# Side-chain choices for a minibinder against a PatB/MalY aminotransferase

An asparagine, set in a loop just beyond an acidic turn of helix, is the landmark of this site on the target, a class I and II aminotransferase (PatB, malY) from environmental samples. All structures and binding effects described here were computed, not measured.

Target sequence: MTISLLKIPIDSTKEIKEIRKTVFHDELNIPESCLFDEYDVTCDQFLIKNDEITVGALRLRKENNAIKLERMAILSKFRKMSYGIKAIDEIKKYCIIENESKIFLDSIYNIRDFYKKCGFGEIGTIFERVGLPHIRMELEL

Starting 72-residue minibinder: MKKTKEYKEFYKSLNKISKEILEENFKDFEKYMKKFEKEKGRKPSVKELKGLHILLVMKVYGVFVVGDLLKN

Predicted complex (target, then binder):
Amino acid sequence: MTISLLKIPIDSTKEIKEIRKTVFHDELNIPESCLFDEYDVTCDQFLIKNDEITVGALRLRKENNAIKLERMAILSKFRKMSYGIKAIDEIKKYCIIENESKIFLDSIYNIRDFYKKCGFGEIGTIFERVGLPHIRMELEL
Amino acid sequence: MKKTKEYKEFYKSLNKISKEILEENFKDFEKYMKKFEKEKGRKPSVKELKGLHILLVMKVYGVFVVGDLLKN
Repeated sequence: MTISLLKIPIDSTKEIKEIRKTVFHDELNIPESCLFDEYDVTCDQFLIKNDEITVGALRLRKENNAIKLERMAILSKFRKMSYGIKAIDEIKKYCIIENESKIFLDSIYNIRDFYKKCGFGEIGTIFERVGLPHIRMELEL
Repeated sequence: MKKTKEYKEFYKSLNKISKEILEENFKDFEKYMKKFEKEKGRKPSVKELKGLHILLVMKVYGVFVVGDLLKN
């Protein structure tokens, strides 16, 4: 079992779009109009692979002097197998190779301890999104 | 709590898979609603029920979503 990130060219993102629809729209009931935005044509997009098997997708967006982790999703049959944690480990490796020093994300407040175990710390104040409190979290590499 | 206008509107907004997850795990969802009411002193709105459903899915399946989806 080997978790890796496969970078997807901008014109080949069909599988990423399908994963986002399945997870965010079908399962989490997020409106289809919210699944994609203008950053999808400029940011690095990845499939999460276990060997040759696609288990999820994610997006990395450069913002100032840091990398924002966004739109990460794990397909249902691969959940509770630590693939989220392992994908975050691979993101750290990718960012180090790319000479980036900081990763950040916006966490649902109730699950922030998952990211604390990955080495993220909270910054700023709580804000509301999608009916839930959130907190920005940051990891220095 | 299934009888409120807010719950009925929330439930109608769910697609098939979202409804199935909710129904299979309703005891946990009910705990989330009761905790909300205890903490806030009121029943959750439709938007807040949608948020609690997201928490339910993450409890059932583990953390599997990261990042900002709704900037539109």

That asparagine, target N29, and the nearby H25, D26 and E27 met binder residues 13 to 21, which ran from a loop into helix 2. Binder helix 3 lay across target L28, I108, I111, V130 and L132, and the binder's C-terminal loop reached target F24, R71, M72 and Y115. Each trial mutated the running best binder, and mutations were kept only when predicted binding improved.

## Trial 1: V65F

V65F was predicted to diminish binding. In the binder's terminal loop, F65 kept the valine's contacts with target F24, L28 and Y115 and added I108. However, binder V63 left target I111 and F114, and binder F64 left target V23, suggesting that the ring displaced its neighbours.

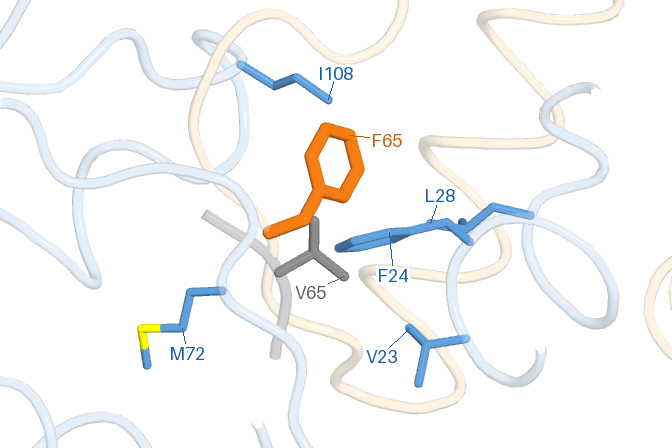
V65F, with the old side chain in gray, the new one in orange, and target V23, F24, L28, M72 and I108 in blue. Each close-up shows one of several predicted models, with close polar atoms joined by dashes; some don't hold up in repeat predictions, and the text doesn't count them.

## Trial 2: K47P+D68L

With K47P+D68L, computed binding went down. Proline in helix 3 largely lost the lysine's packing against target V130 and G131. Binder L68 touched target F24 but gave up the aspartate's salt bridges to target K68 and R129 and its backbone hydrogen bond to R71. Either mutation could have been responsible.

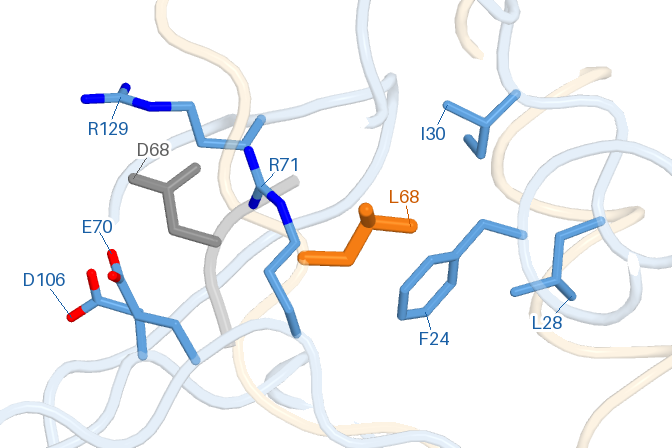
D68L among target F24, E70, R71, D106 and R129.

## Trial 3: H53Y+F64K

H53Y+F64K made predicted binding stronger and became the running best. On helix 3, H53 had only grazed target E27 and L28, whereas the longer tyrosine hydrogen-bonded to the E27 backbone and rested against L28. In the terminal loop, K64 met target F114, giving up the phenylalanine's contacts with target V23, L28, I74 and R79. The tyrosine offers the more obvious explanation, but neither mutation was tested alone.

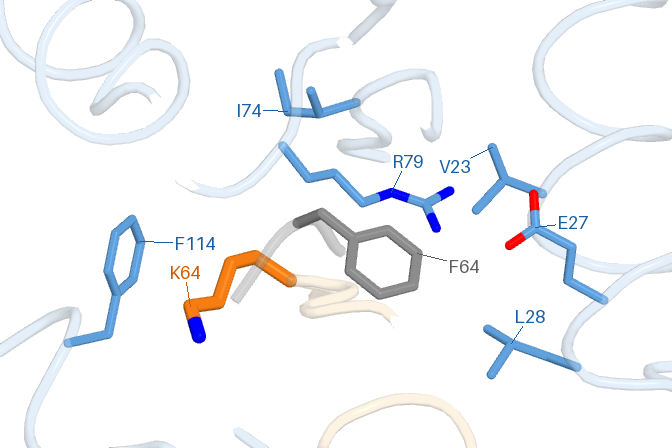
F64K with target V23, L28, I74, R79 and F114.

## Trial 4: G51D+K71E

Predicted binding was much weaker with G51D+K71E. The aspartate on helix 3 pressed against target G131 and L132, where glycine had made little contact, and sheltering a charge against that nonpolar surface may have been costly. Binder position 71 only brushed target R129 before and after, although its charge reversal may also have mattered.

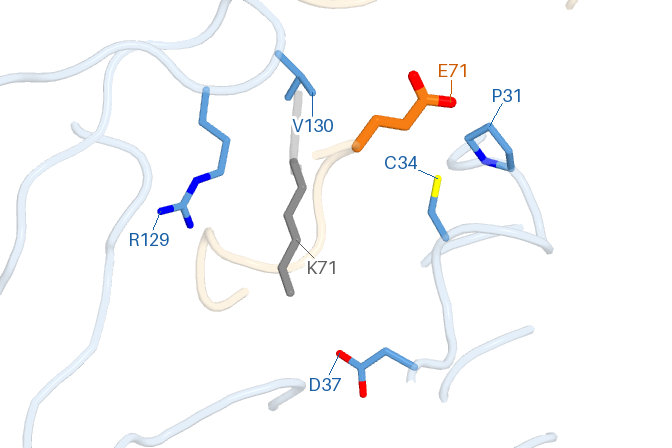
K71E near target P31, C34, D37, R129 and V130.

## Trial 5: K47R+D68Y

K47R+D68Y lowered computed binding. Binder R47 exchanged packing on target V130 for a salt bridge to E128. Binder Y68 lay against target F24, I30, I108 and V130 but lacked the aspartate's salt bridge to R71, and binder L69 lost target F24 and R71. The added hydrophobic contact apparently did not repay these losses.

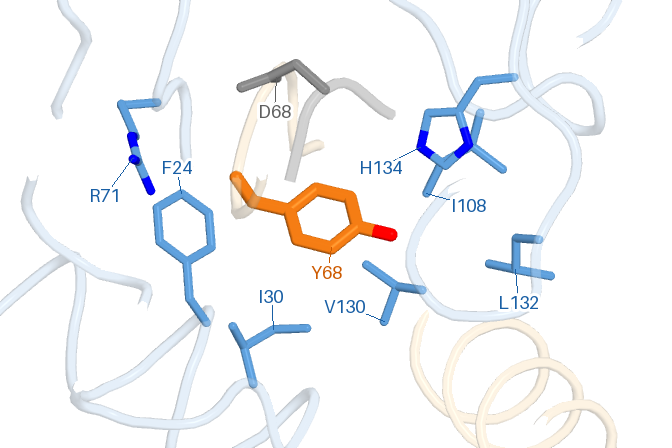
D68Y with target F24, I30, R71, I108 and V130, the old binder overlaid on the new pose.

## Trial 6: Y61R

Y61R was predicted to boost binding and was carried forward. The tyrosine, at the end of helix 3, had scarcely reached target E27 or R79. Arginine formed a salt bridge with E27 and a backbone hydrogen bond to R79, while binder D68 gained a backbone hydrogen bond to target R71. Pairing with the glutamate probably outweighed repulsion from the positive R79.

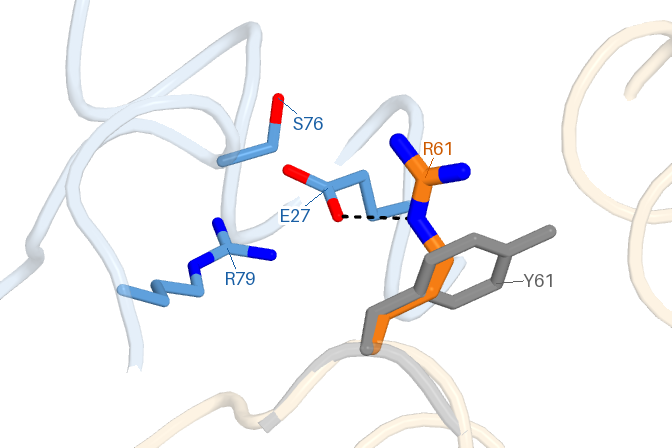
Y61R beside target E27, S76 and R79.

## Trial 7: V57F+G67K

Computed binding fell sharply with V57F+G67K. Binder V57 had sat against target E27 and L28, and binder G67 had skimmed target D106 and H134. The variant could not be placed reliably, so crowding by the larger side chains is only a guess.

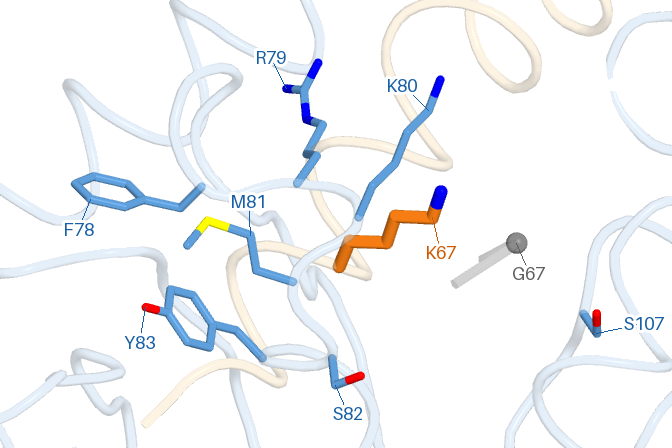
G67K, overlaid on the earlier design's pose, with target F78, R79, K80, M81 and Y83.

## Trial 8: N15R+S18H+V57E

N15R+S18H+V57E left predicted binding far weaker. Binder N15 and S18 had hydrogen-bonded to the backbone of target H25 and D26, respectively, a job suited to short polar side chains. V57E put an acid where valine had touched the acidic target E27. Any of these changes could have hurt, but no dependable pose emerged to distinguish them.

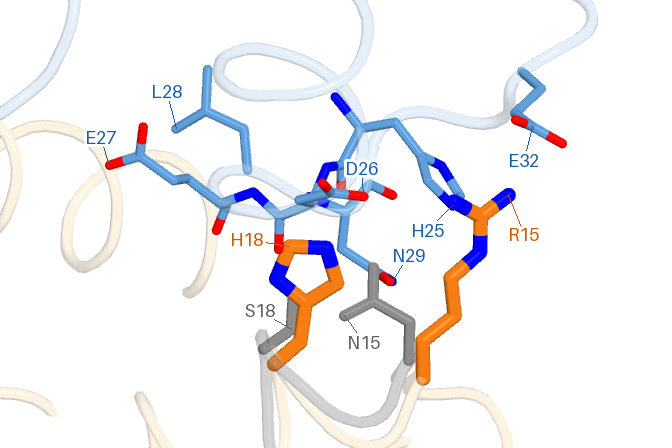
S18H and N15R, superimposed on the earlier design's pose, with target H25, D26, E27 and N29.

## Trial 9: V65F

V65F, now alongside Y53, R61 and K64, left computed binding about the same. Like the valine, the ring made only glancing contact with target F24, M72, I111 and Y115. Binder D68 lost both a salt bridge to target K68 and an unfavourable approach to D106. The contrast with trial 1 suggests that this mutation depended on its surroundings.

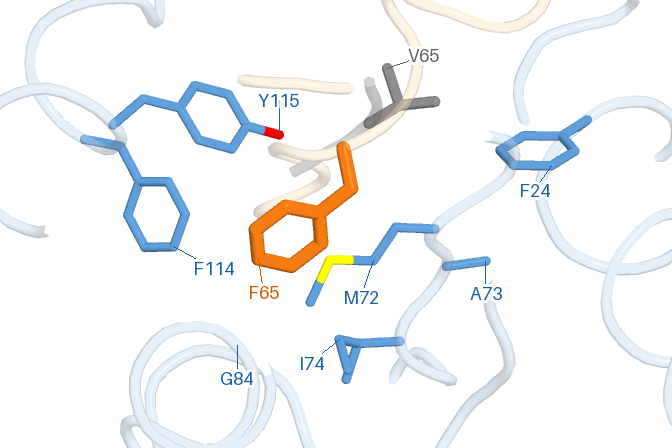
V65F among target F24, M72, A73, F114 and Y115.

## Trial 10: Y53L+V66Y+L69A

Y53L+V66Y+L69A was predicted to diminish binding greatly. Binder Y66 gained packing against target M72, G84, F114 and Y115. However, L53 lost the tyrosine's hydrogen bond to target E27 and its contact with L28, and binder A69 kept target F24 but no longer reached I30 or R71. Shortening those established side chains probably cost more than the new ring supplied.

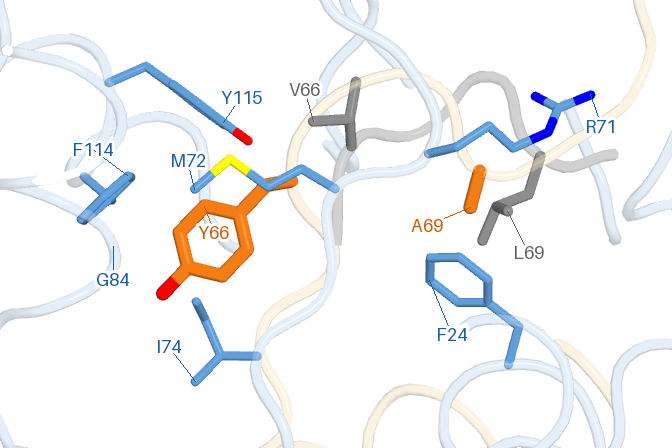
V66Y and L69A with target F24, R71, M72, F114 and Y115.

## Trial 11: I21R+L70M

With I21R+L70M, computed binding dropped steeply. On helix 2, I21 had leaned on target E27, but arginine hardly touched it despite the opposite charge. Binder N15 and S18 also lost their hydrogen bonds to the target backbone, hinting that the whole segment had loosened. In the terminal loop, M70 contacted target C34 and V130 in place of I30.

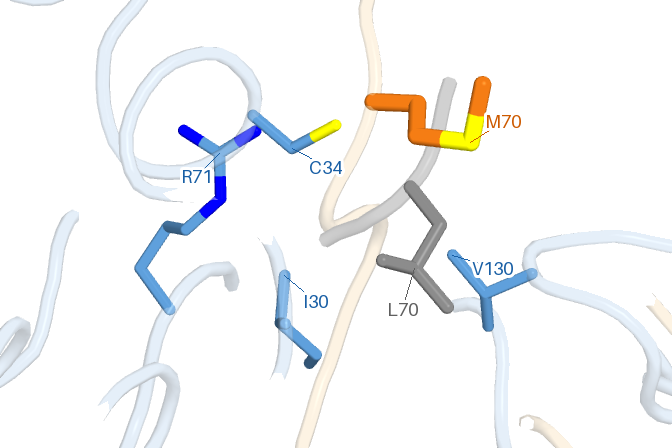
L70M near target I30, C34, R71 and V130.

## Trial 12: N15R+S18N+G62Q

Predicted binding was far weaker after N15R+S18N+G62Q. Binder R15 formed a salt bridge with target D26 but lost the asparagine's hydrogen bonds to H25 and N29, and binder S13, L14 and I17 lost contacts too. Binder N18 preserved the serine's interactions, and Q62 stayed marginal. This points to position 15, without isolating it.

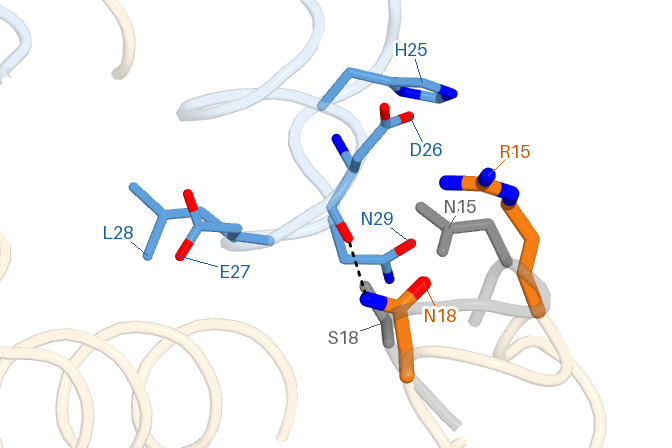
N15R and S18N beside target H25, D26 and N29.

## Trial 13: I17D+V66I+D68H

I17D+V66I+D68H weakened predicted binding. On helix 2, D17 put a negative charge beside target D26, where isoleucine had simply packed. Binder H68 hydrogen-bonded to target K68 and E70 but lost the salt bridge to K68. These electrostatic changes may have outweighed the packing that binder I66 gained on target L69, M72 and Y115.

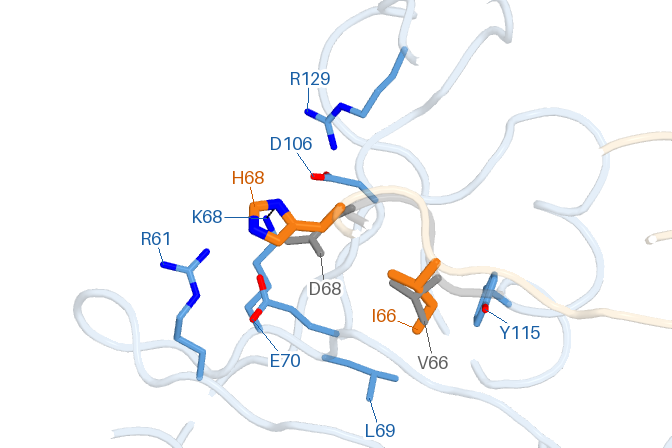
D68H and V66I with target K68, L69, E70, D106 and Y115.

## Trial 14: Y53H+I54N+K64F

Y53H+I54N+K64F sent computed binding sharply down. Undoing trial 3 removed the hydrogen bond from binder position 53 to target E27, although binder F64 touched target I74 and F114. On helix 3, N54 hydrogen-bonded to the backbone of target L28, but both it and binder L55 lost target L132. A polar residue may have suited this hydrophobic face poorly, though its effect cannot be separated from the reversions.

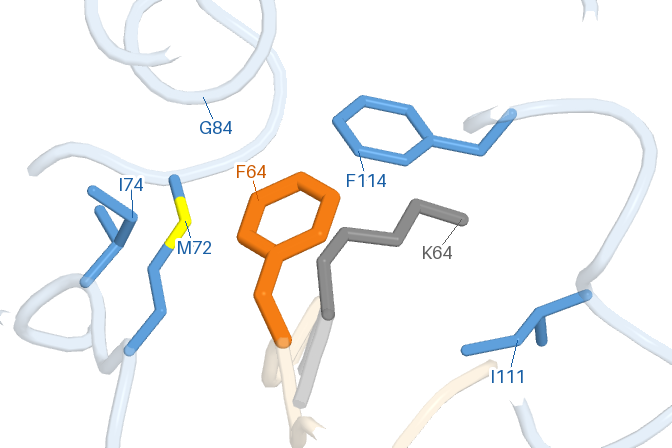
K64F among target M72, I74, I111 and F114.

## Trial 15: L14E+N15F

L14E+N15F was predicted to diminish binding severely. Binder L14 had rested on target N29, whereas glutamate found no lasting partner. Binder F15 touched N29 but lost the asparagine's hydrogen bonds, and binder I17 and S18 lost contacts with target D26. A nonpolar ring seemed a poor substitute for an amide here.

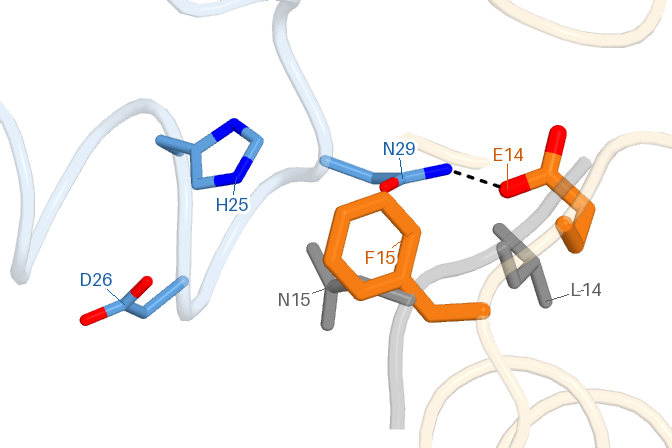
N15F and L14E next to target H25, D26 and N29.

## Trial 16: N15L+G67R

N15L+G67R gave much weaker predicted binding. Leucine lacked the amide through which binder N15 had bonded to target H25 and N29, and arginine replaced a flexible glycine in the terminal loop. Both are plausible liabilities, but the modelled complex was too uncertain to show new contacts.

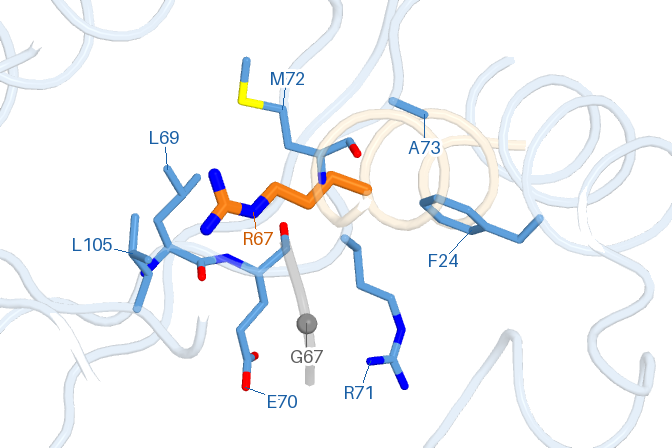
G67R, placed on the earlier design's pose, with target F24, E70, R71, M72 and L105.

## Trial 17: K59F+V63L

Computed binding was essentially unchanged by K59F+V63L, and the pair was not kept. Binder position 59 went from no steady contact to grazing target N110. Binder L63 packed against target V23, L28 and R79, more than valine had managed, but binder Y53, R61 and D68 each lost an interaction. Gains and losses may have cancelled.

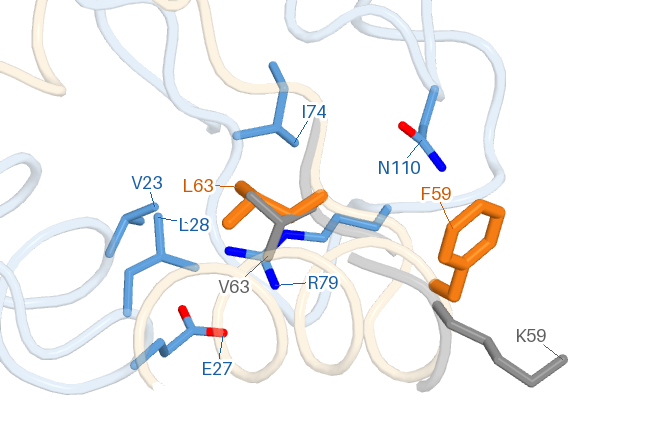
V63L and K59F with target V23, L28, R79 and N110.

## Trial 18: L49F+G51P+V65F

With L49F+G51P+V65F, computed binding went up, and all three mutations were kept. On helix 3, P51 settled against target V130, G131 and L132, offering an uncharged surface where glycine had barely reached. Binder F65 packed among target M72, I74, F114 and Y115, while position 49 stayed off the interface. Since V65F alone had been neutral on the same running best, the gain apparently needed at least one of its partners.

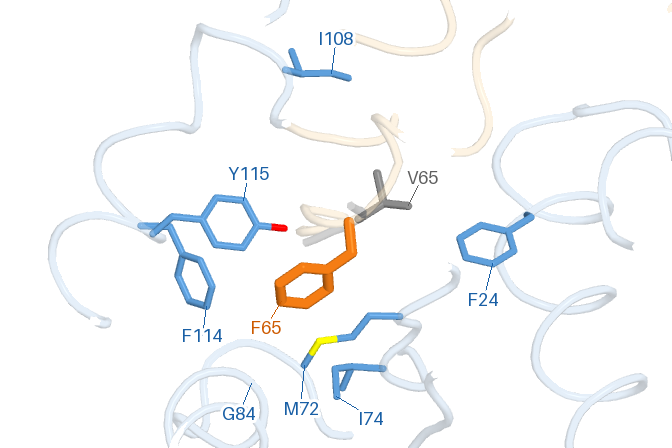
V65F surrounded by target M72, I74, F114 and Y115.

## L49F+G51P+H53Y+Y61R+F64K+V65F

The best design overall combined the mutations of trials 3, 6 and 18. Its predicted binding was far stronger than that of the starting design, and its interface was modelled with confidence.

Final sequence: MKKTKEYKEFYKSLNKISKEILEENFKDFEKYMKKFEKEKGRKPSVKEFKPLYILLVMKVRGVKFVGDLLKN

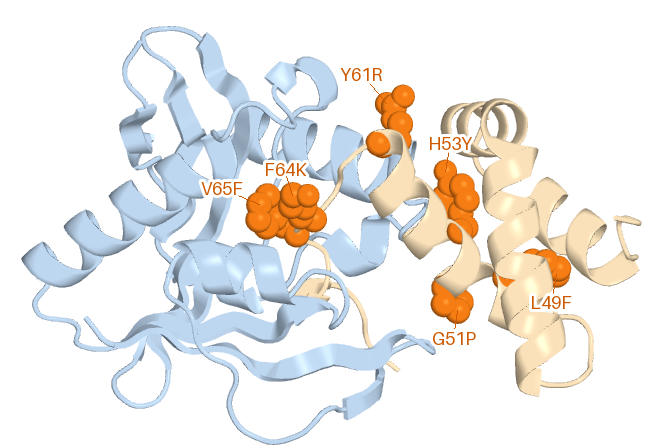
The whole final complex, with the target in pale blue, the binder in pale orange and side chains that differ from the start as orange spheres.

## What the target wants from a binder

Along target H25 to N29, the predictions favoured short hydrogen-bonding side chains, binder N15 and S18, flanked by nonpolar L14, I17 and I21. Every variant that replaced N15 fared much worse, though each carried other mutations. Target E27 was best served by binder Y53 at its backbone and R61 at its carboxylate, and Y61R was the only gain traced to a single mutation.

On helix 3, the predictions favoured nonpolar residues: P51, I54 and L55 against the target's V130 to L132 loop, V57 against target L28, and M58 against target I108 and I111. In the terminal loop, they favoured G67, an acidic D68 near target K68 or R71, and L69 against target F24 and I30. Binder F65 suited the patch around target F114 and Y115 only in combination with other changes.

The predictions argued against acids at binder positions 14, 17, 51 and 57, long basic residues at 21 and 67, and hydrophobic replacements for D68, although these warnings all rest on combined mutations. New packing repeatedly failed to improve predicted binding when existing hydrogen bonds or salt bridges were lost along with it.